# Nanobody design against a Bacteroidota DUF3368 domain-containing protein

Target, a DUF3368 domain-containing protein from Bacteroidota: MPDQEKQIEQIDWIKVKAPQDQGMIVQLLEKIGLGEAESIVLAMEEQAKYLIIDEYKGRMIADSYGIKIVGILGVLIQAKQKGAISAAKPHIDQLIEIGFRLDKKLIERVLKGLGEL

Starting nanobody, numbered sequentially along the chain: QVQLVESGGGLVQAGGSLRLSCAVSGRTDSIIEVGWFRQAPGKEREFVATIVWYDGSTLYADSVKGRFTISRDTAKNMVFLQMNSLKIEDTALYYCAVDTLEFDDDDGFYLYTFYWGQGTQVTVSS

This is the structural model for those sequences.
Amino acid sequence: MPDQEKQIEQIDWIKVKAPQDQGMIVQLLEKIGLGEAESIVLAMEEQAKYLIIDEYKGRMIADSYGIKIVGILGVLIQAKQKGAISAAKPHIDQLIEIGFRLDKKLIERVLKGLGEL
Amino acid sequence: QVQLVESGGGLVQAGGSLRLSCAVSGRTDSIIEVGWFRQAPGKEREFVATIVWYDGSTLYADSVKGRFTISRDTAKNMVFLQMNSLKIEDTALYYCAVDTLEFDDDDGFYLYTFYWGQGTQVTVSS
Repeated sequence: MPDQEKQIEQIDWIKVKAPQDQGMIVQLLEKIGLGEAESIVLAMEEQAKYLIIDEYKGRMIADSYGIKIVGILGVLIQAKQKGAISAAKPHIDQLIEIGFRLDKKLIERVLKGLGEL
Repeated sequence: QVQLVESGGGLVQAGGSLRLSCAVSGRTDSIIEVGWFRQAPGKEREFVATIVWYDGSTLYADSVKGRFTISRDTAKNMVFLQMNSLKIEDTALYYCAVDTLEFDDDDGFYLYTFYWGQGTQVTVSS
């Protein structure tokens, strides 16, 4: 609902930005959804080191442009290992609440590896 | 880290069937999703089908829907593409692609890493 959309904008370490190259977006829309297309174009414009994408075709296309793709679960694993968060599970639960589709078996493997299962 | 061996391609008459296989070896405990792609001469590589490793959900390109079936055997780390009612337009080099989630020592992150096979040729004759 509207409150969930606003929750992302309230996270102070996240910037919301739109890509400028509309021609490339249109080309990518033939293969993937708008969100994935915009994310890939933005990553190229910003020379981003990493891109987070949760859909297979989007990840494959990002890889074809040489963009390293970090899974959101991988980000949480690293954050815990570096001591930035104490547990990954609450953040995984929050991601599911705001609409991320995450593979249940993958979540179980991650949590087991972190000692949270 | 992960190796792919495709097989099952060949020459087949229009209306016929073929079954492609993709054997995945190496670090197979990191497989997330496996797909088939194809590339006809002079055309861009196009998506054919994908299967999510853990729950078996599938997605198909419109051009193959109802004719092709992707499946997997998680015990043998095999992925298959059953191709029925083949058309001349299905002639292409078919690639298996595996998406994994692996720790990258250089970056210090878990990254999605794609591995591609060398492809297996499917030729459909009239």

Every structure and binding outcome here comes from prediction, not measurement.

## CDR3 and the surface around the target's Arg59

Once Phe109His/Tyr112Phe is made in the starting nanobody, the predicted interaction with the target is undermined. Before the changes, Phe109 rests on the target's Tyr50 and Gln78. Tyr112 lies against the target's Arg59 and Ile69 to Gly71, with a main-chain hydrogen bond to Ile69. The variant has no reliable pose, so neither change can be singled out, and the start remains the working design.

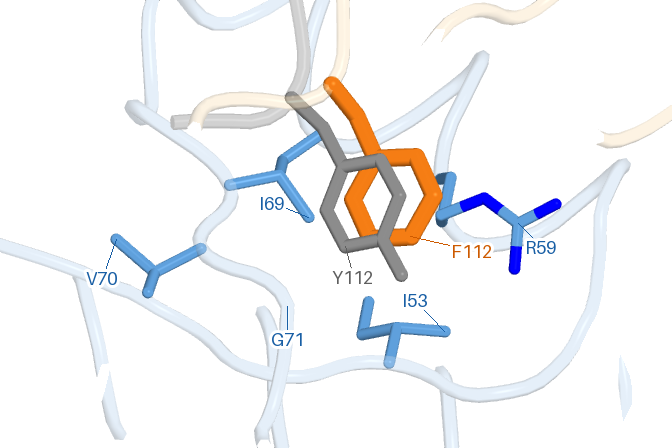
Tyr112Phe near the target's Arg59, Ile69, Val70 and Gly71, with the old side chain gray, the new one orange and target residues blue. These views use one predicted model apiece and draw its polar contacts as dashes; the discussion ignores those that don't recur across predictions.

Introduce Glu33Tyr/Asp99Glu and what you get is a predicted improvement in binding. In CDR1, Tyr33 still touches the target's Tyr56 but gives up glutamate's salt bridge to Arg59, while Glu99 in CDR3 keeps both contacts. Backbone hydrogen bonds from the binder's Gly35 and Ala97 to that tyrosine disappear. An aromatic neighbor for Tyr56 and a longer acid for Arg59 may outweigh those losses. This becomes the working design.

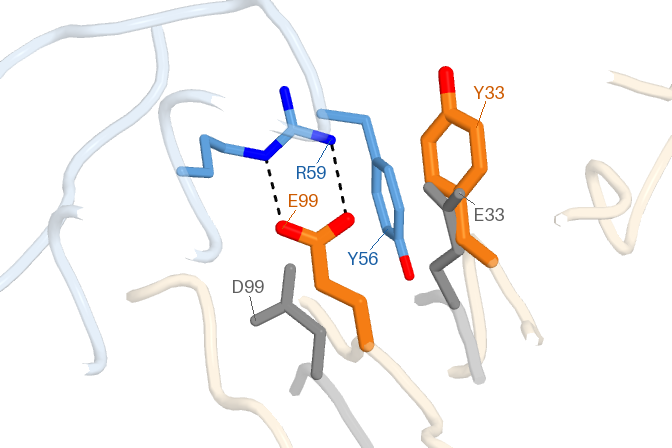
Glu33Tyr/Asp99Glu beside the target's Tyr56 and Arg59.

Tyr54Arg/Ser57Thr/Tyr112Asn/Phe114Leu is predicted to be strongly unfavorable for binding, and is dropped. In the working design, CDR2's Tyr54 and Ser57 meet the target's Asp103 and Arg101, while Phe114 spans the target's Tyr56, Arg59, Met60 and Asp63. No dependable pose emerges. Removing the rings at both 112 and 114 plausibly strips away too much packing surface.

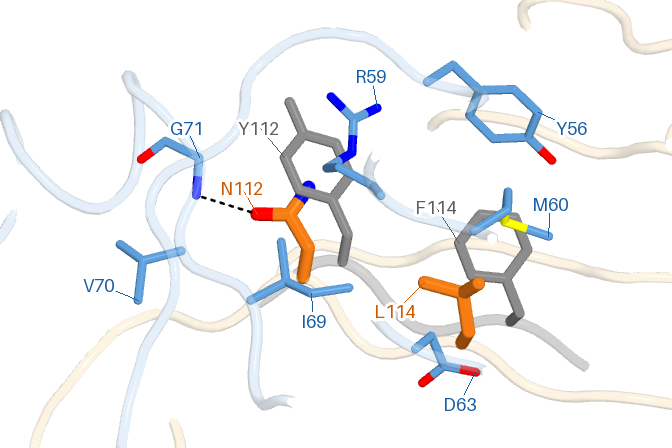
Tyr112Asn/Phe114Leu with the target's Tyr56, Arg59, Met60, Asp63 and Ile69 to Gly71.

## CDR3 along the target's Tyr50 and Gly74 helix

In terms of predicted binding, Ser57Asp/Phe109Glu is neither a gain nor a loss, so the working design stands. Asp57 turns a hydrogen bond with the target's Arg101 into a salt bridge. Glu109 loses the target's Val70, but stays on Tyr50 and hydrogen-bonds to Gln78. The new polar contacts may only repay the lost packing and the cost of drawing charges out of water.

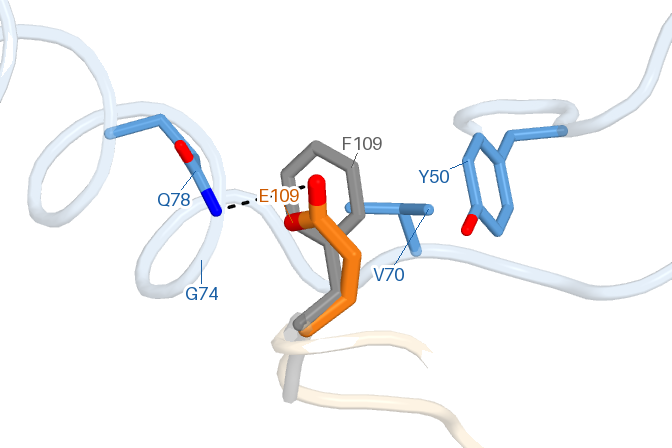
Phe109Glu with the target's Tyr50, Val70, Gly74 and Gln78.

With Tyr110Trp in place, the target is predicted to be engaged about as well as by the working design. Tyrosine covers the target's Gly74, Ile77 and Val110, whereas tryptophan keeps Gly74 and Ile77 only. The larger ring fits but finds no new partner, and it is not adopted here.

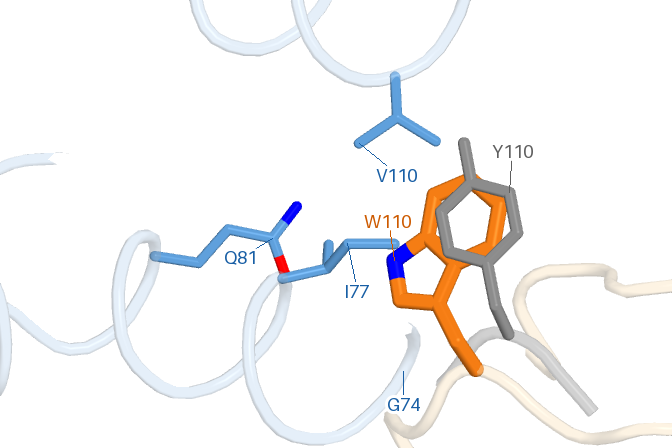
Tyr110Trp near the target's Gly74, Ile77, Gln81 and Val110.

Thr50Ile/Tyr54Gln/Tyr110Leu/Tyr112His likely disfavors complex formation in the model, and is set aside. Ile50 stays on the target's Tyr56, but Gln54 leaves Asp103 and only grazes Lys105 and Arg109. Leu110 retains just the target's Gly74. His112 keeps the main-chain bond and adds a hydrogen bond to the target's Arg59, yet loses Val70 and Gly71. The target's Lys68 trades the binder's Asp107 for Asp104 and Asp106. Thinner packing along CDR3 is a reasonable explanation.

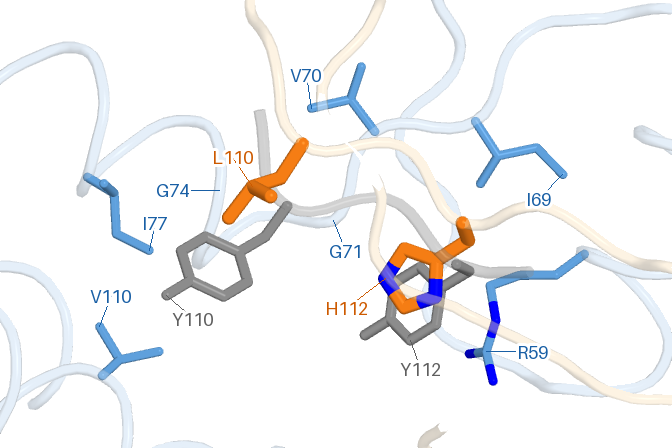
Tyr112His/Tyr110Leu with the target's Arg59, Ile69 to Gly71, Gly74, Ile77 and Val110.

Once Asp107Gln/Tyr112Leu is made, the predicted interaction is severely undermined. Asp107 normally hydrogen-bonds to the target's Tyr50 and forms a salt bridge with Lys68. Glutamine lacks that charge, and leucine lacks Tyr112's flat ring. Either could matter, but the complex cannot be placed with confidence, and the pair is discarded.

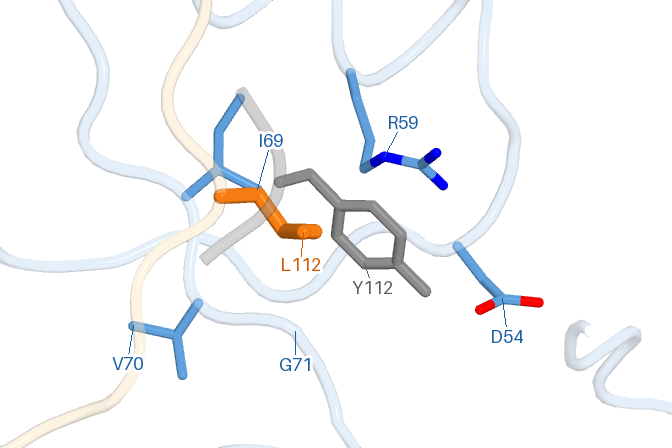
Tyr112Leu with the target's Asp54, Arg59 and Ile69 to Gly71.

Introduce Tyr33Phe/Thr50Asn/Leu59Arg/Phe109Tyr and there is no real shift in predicted binding. Phe33 and Asn50 both stay against the target's Tyr56, suggesting that the hydroxyl at 33 is dispensable. The binder's Leu59 only brushes the target's Lys57, and arginine finds no lasting partner. Tyr109 keeps phenylalanine's packing and adds a hydrogen bond to the target's Gln78. None of these changes is carried forward.

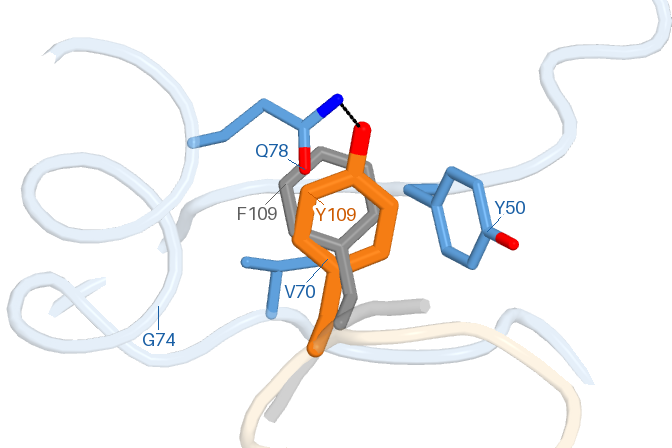
Phe109Tyr with the target's Tyr50, Val70, Gly74 and Gln78.

## The target's Gly71 to Gln78 and Asp103 to Arg109

Tyr54Ser/Leu101Tyr is predicted to be favorable for binding. Leu101 touches only the target's Leu106. Tyrosine keeps that contact and hydrogen-bonds to the backbone of the target's Gly74, while a backbone hydrogen bond also links it to Arg109. Ser54 moves from the target's Asp103 to Lys105, and Phe109 loses the target's Val70. Tyr101's combination of a ring and a polar tip is an appealing explanation, although Ser54 may contribute. Both enter the working design.

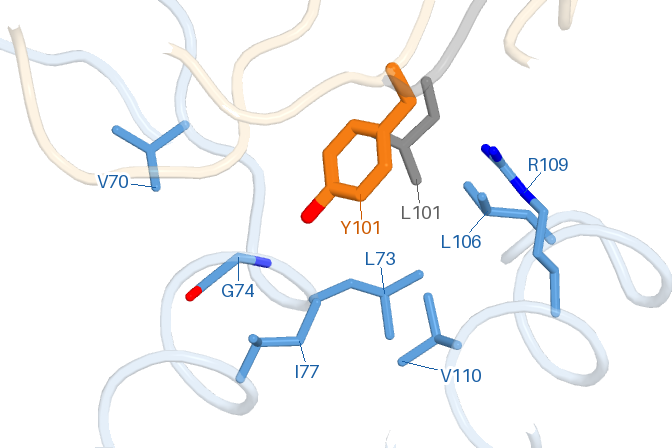
Leu101Tyr among the target's Leu73, Gly74, Ile77, Leu106 and Arg109.

For predicted binding, Phe109Tyr alone is neither a gain nor a loss against the new working design. Either ring rests on the target's Tyr50 and Gln78, and this time the hydroxyl makes no hydrogen bond. Phe109 stays.

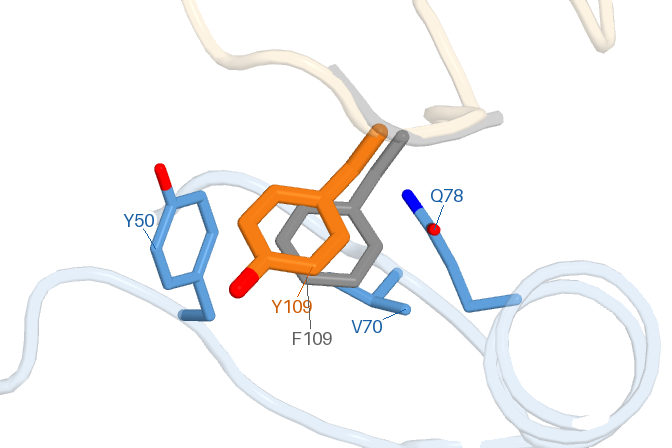
Phe109Tyr beside the target's Tyr50, Val70 and Gln78.

With Tyr110Trp in place on this background, the target is predicted to be engaged better, and the change joins the working design. Tyr110 now touches only the target's Ile77, whereas tryptophan also covers Gly74 and makes a main-chain hydrogen bond with Gly71. The binder's Tyr101 gains packing and a hydrogen bond at that same glycine, though Phe109 loses the target's Gln78 and Tyr112 loses Val70.

The same change was neutral before Tyr54Ser/Leu101Tyr, so its value depends on context. Trp110 and Tyr101 may settle together over the target's glycines, whose lack of side chains leaves the backbone accessible.

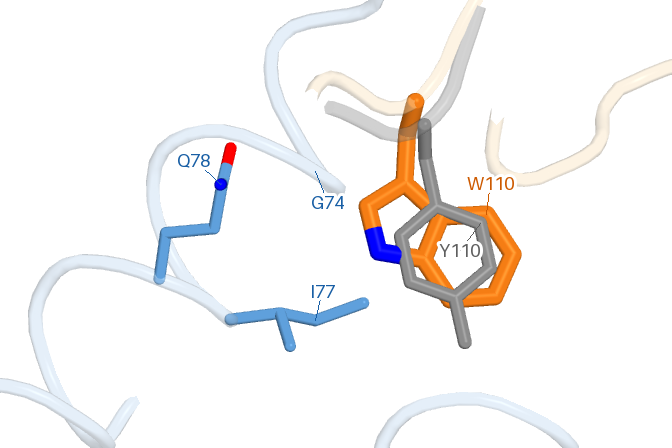
Tyr110Trp against the target's Gly74, Ile77 and Gln78.

## CDR3 at the target's Arg59 and Lys68 to Gly71

Glu99Gln/Asp107Ile/Phe109Leu/Tyr112Leu likely disfavors complex formation, by a wide predicted margin, and is dropped. Gln99 reduces the salt bridge with the target's Arg59 to a hydrogen bond. Ile107 still touches the target's Tyr50, but loses both the hydrogen bond to it and the salt bridge to Lys68. The new leucines keep their predecessors' partners. Leu111 leaves the target's Tyr50, while Phe47 and Tyr101 pick up the target's Tyr56 and Leu73. The lost charge pairs are plausible causes, though smaller side chains may also pack less well.

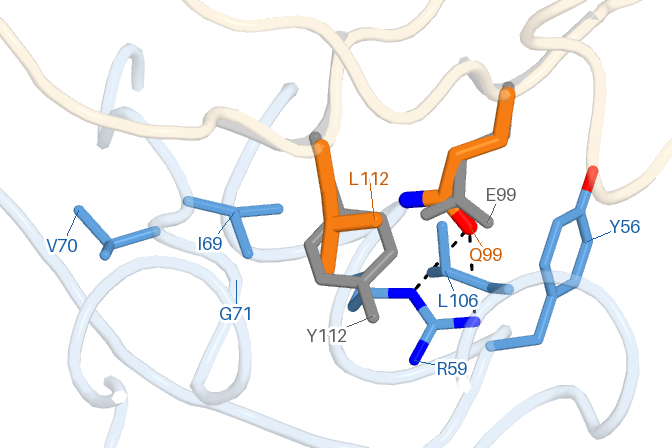
Tyr112Leu/Glu99Gln with the target's Tyr56, Arg59 and Ile69 to Gly71.

Once Ser54Phe/Asp106Leu/Asp107Pro/Trp110Phe is made, the predicted interaction is badly undermined, so the working design is unchanged. The pose shifts, and Pro107 abandons the target's Tyr50 and Lys68, merely skimming Gln81. Phe110 keeps the target's Ile77 but moves toward Leu106 and Val110, and both it and Tyr101 lose their hold on Gly71 and Gly74. Phe54 loses serine's hydrogen bond to the target's Asp103, while binder position 106 has no steady partner either way. The binder's Arg27 also approaches the target's like-charged Arg109. CDR3 appears to lose several anchors at once.

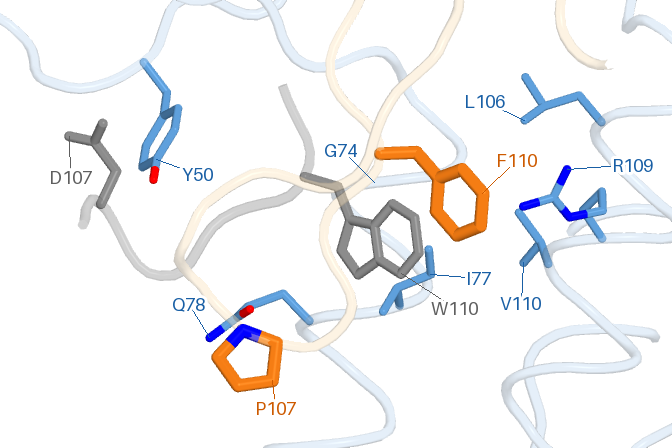
Trp110Phe/Asp107Pro with the target's Tyr50, Gly74, Ile77, Gln78, Leu106 and Val110.

Introduce Leu111Gln/Tyr112His and the result is a steep decline in predicted binding. Leu111 sits against the target's Tyr50, Lys68 and Val70, which glutamine hardly reaches. His112 again hydrogen-bonds to the target's Arg59 but lets go of Gly71. The binder's Tyr101 and Asp107 also lose their hydrogen bonds to the target's Gly71 and Tyr50, respectively. Polar side chains seem a poor substitute for close packing here, and neither is kept.

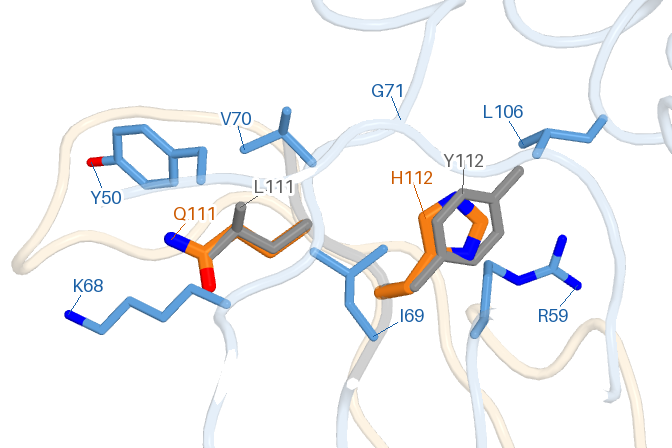
Tyr112His/Leu111Gln with the target's Tyr50, Arg59 and Lys68 to Gly71.

## Binder position 109 and the interface rim

Val34Met/Phe109Tyr is predicted to be neutral for binding, and is not retained. Neither valine nor methionine at CDR1 position 34 makes steady contact with the target. Tyr109 adds the target's Val70 to its Tyr50 contact, while the framework's Phe47 loses the target's Lys57.

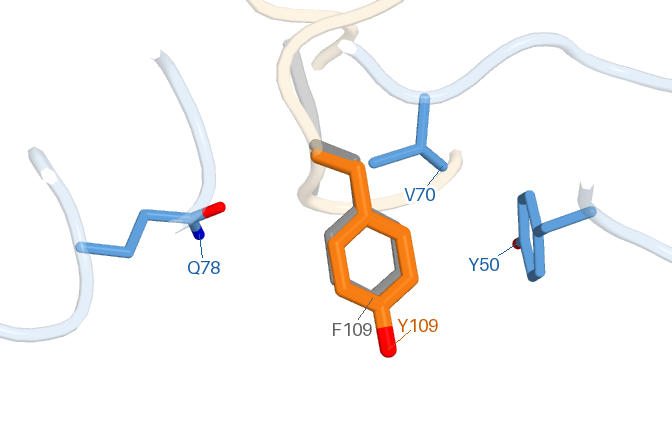
Phe109Tyr near the target's Tyr50, Val70 and Gln78.

In terms of predicted binding, Glu102Asp/Phe109Tyr is level with the working design, which stands. Neither acid at binder position 102 has a lasting partner. Tyr109 again reaches the target's Val70, apparently too small an addition to matter.

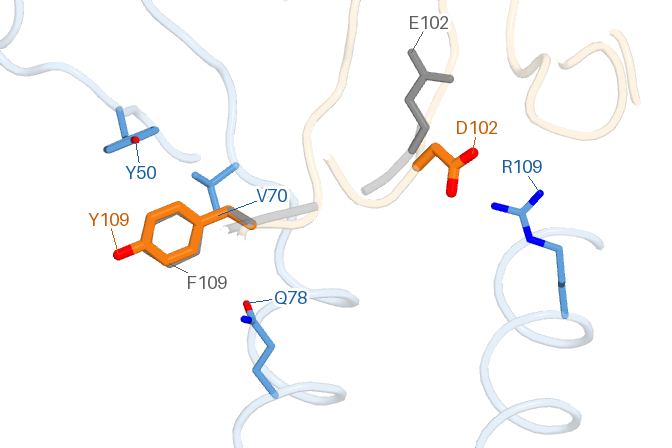
Phe109Tyr/Glu102Asp with the target's Tyr50, Val70, Gln78 and Arg109.

With Asp29Glu/Val52Ala/Glu102Asp/Phe109Tyr in place, the target is predicted to be engaged better, and all of these pass into the working design. Glu29 keeps the backbone hydrogen bond with the target's Arg109, and Ala52 gives up valine's faint touch on Asp103. Asp102 and Tyr109 behave as before. The binder's Phe47 and Leu59 gain packing on the target's Tyr56 and Lys57.

Since Glu102Asp/Phe109Tyr was neutral, the gain seems to need Asp29Glu, Val52Ala or both. Their own contacts do not explain it, though the nanobody may seat a little differently.

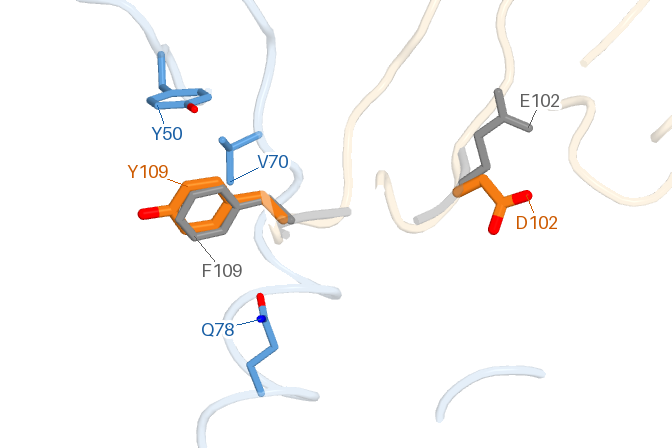
Phe109Tyr/Glu102Asp with the target's Tyr50, Val70 and Gln78.

## The binder residues around the target's Arg59

Glu99Tyr/Tyr112Met likely disfavors complex formation, with a large predicted loss, and is discarded. It removes both the acid that pairs with the target's Arg59 and the ring that lies against it. No trustworthy pose results, so their separate effects are unknown.

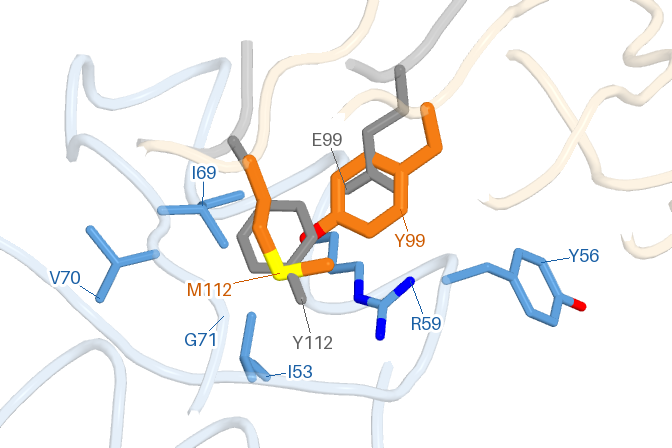
Tyr112Met/Glu99Tyr with the target's Tyr56, Arg59 and Ile69 to Gly71.

## The interface as a whole

The best design carries Asp29Glu/Glu33Tyr/Val52Ala/Tyr54Ser/Asp99Glu/Leu101Tyr/Glu102Asp/Phe109Tyr/Tyr110Trp. It is predicted to bind far better than the start, with a confidently modelled interface.

Its sequence: QVQLVESGGGLVQAGGSLRLSCAVSGRTESIIYVGWFRQAPGKEREFVATIAWSDGSTLYADSVKGRFTISRDTAKNMVFLQMNSLKIEDTALYYCAVETYDFDDDDGYWLYTFYWGQGTQVTVSS

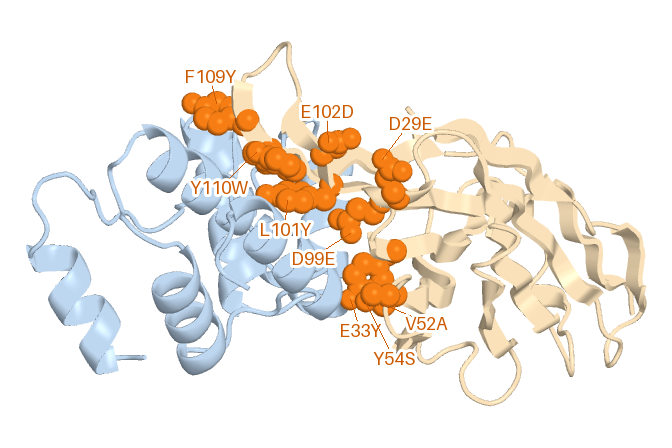
The final complex, with the target pale blue, the binder pale orange and side chains that differ from the start as orange spheres.

The predictions favor aromatic cover over the target's Tyr56 and Met60, supplied by the binder's Tyr33, Phe37, Phe47, Phe114 and Trp116. They also favor acids opposite the target's Arg59 and Lys68, here Glu99 and Asp107. Every design that removes either acid fares far worse, although always with other changes present.

Along the target's Ile69 to Ile77, the models prefer broad side chains and hydrogen bonds to the backbone. The binder's Tyr101 and Trp110 share the surface over the target's Gly71 and Gly74, with tryptophan helping only after Tyr54Ser/Leu101Tyr. Leu111 supplies nonpolar packing on the target's Tyr50 and Val70. Tyr112 is worth preserving, since every design that replaces it loses ground, though none tests it alone.

Binder position 109 is more forgiving, accepting phenylalanine, tyrosine and, alongside Ser57Asp, glutamate. Extra polar contacts to the target's Gln78 or Arg101 bring no evident gain. The predictions argue most against combinations that neutralize the CDR3 acids or put smaller or more polar side chains at binder positions 110 to 112 and 114.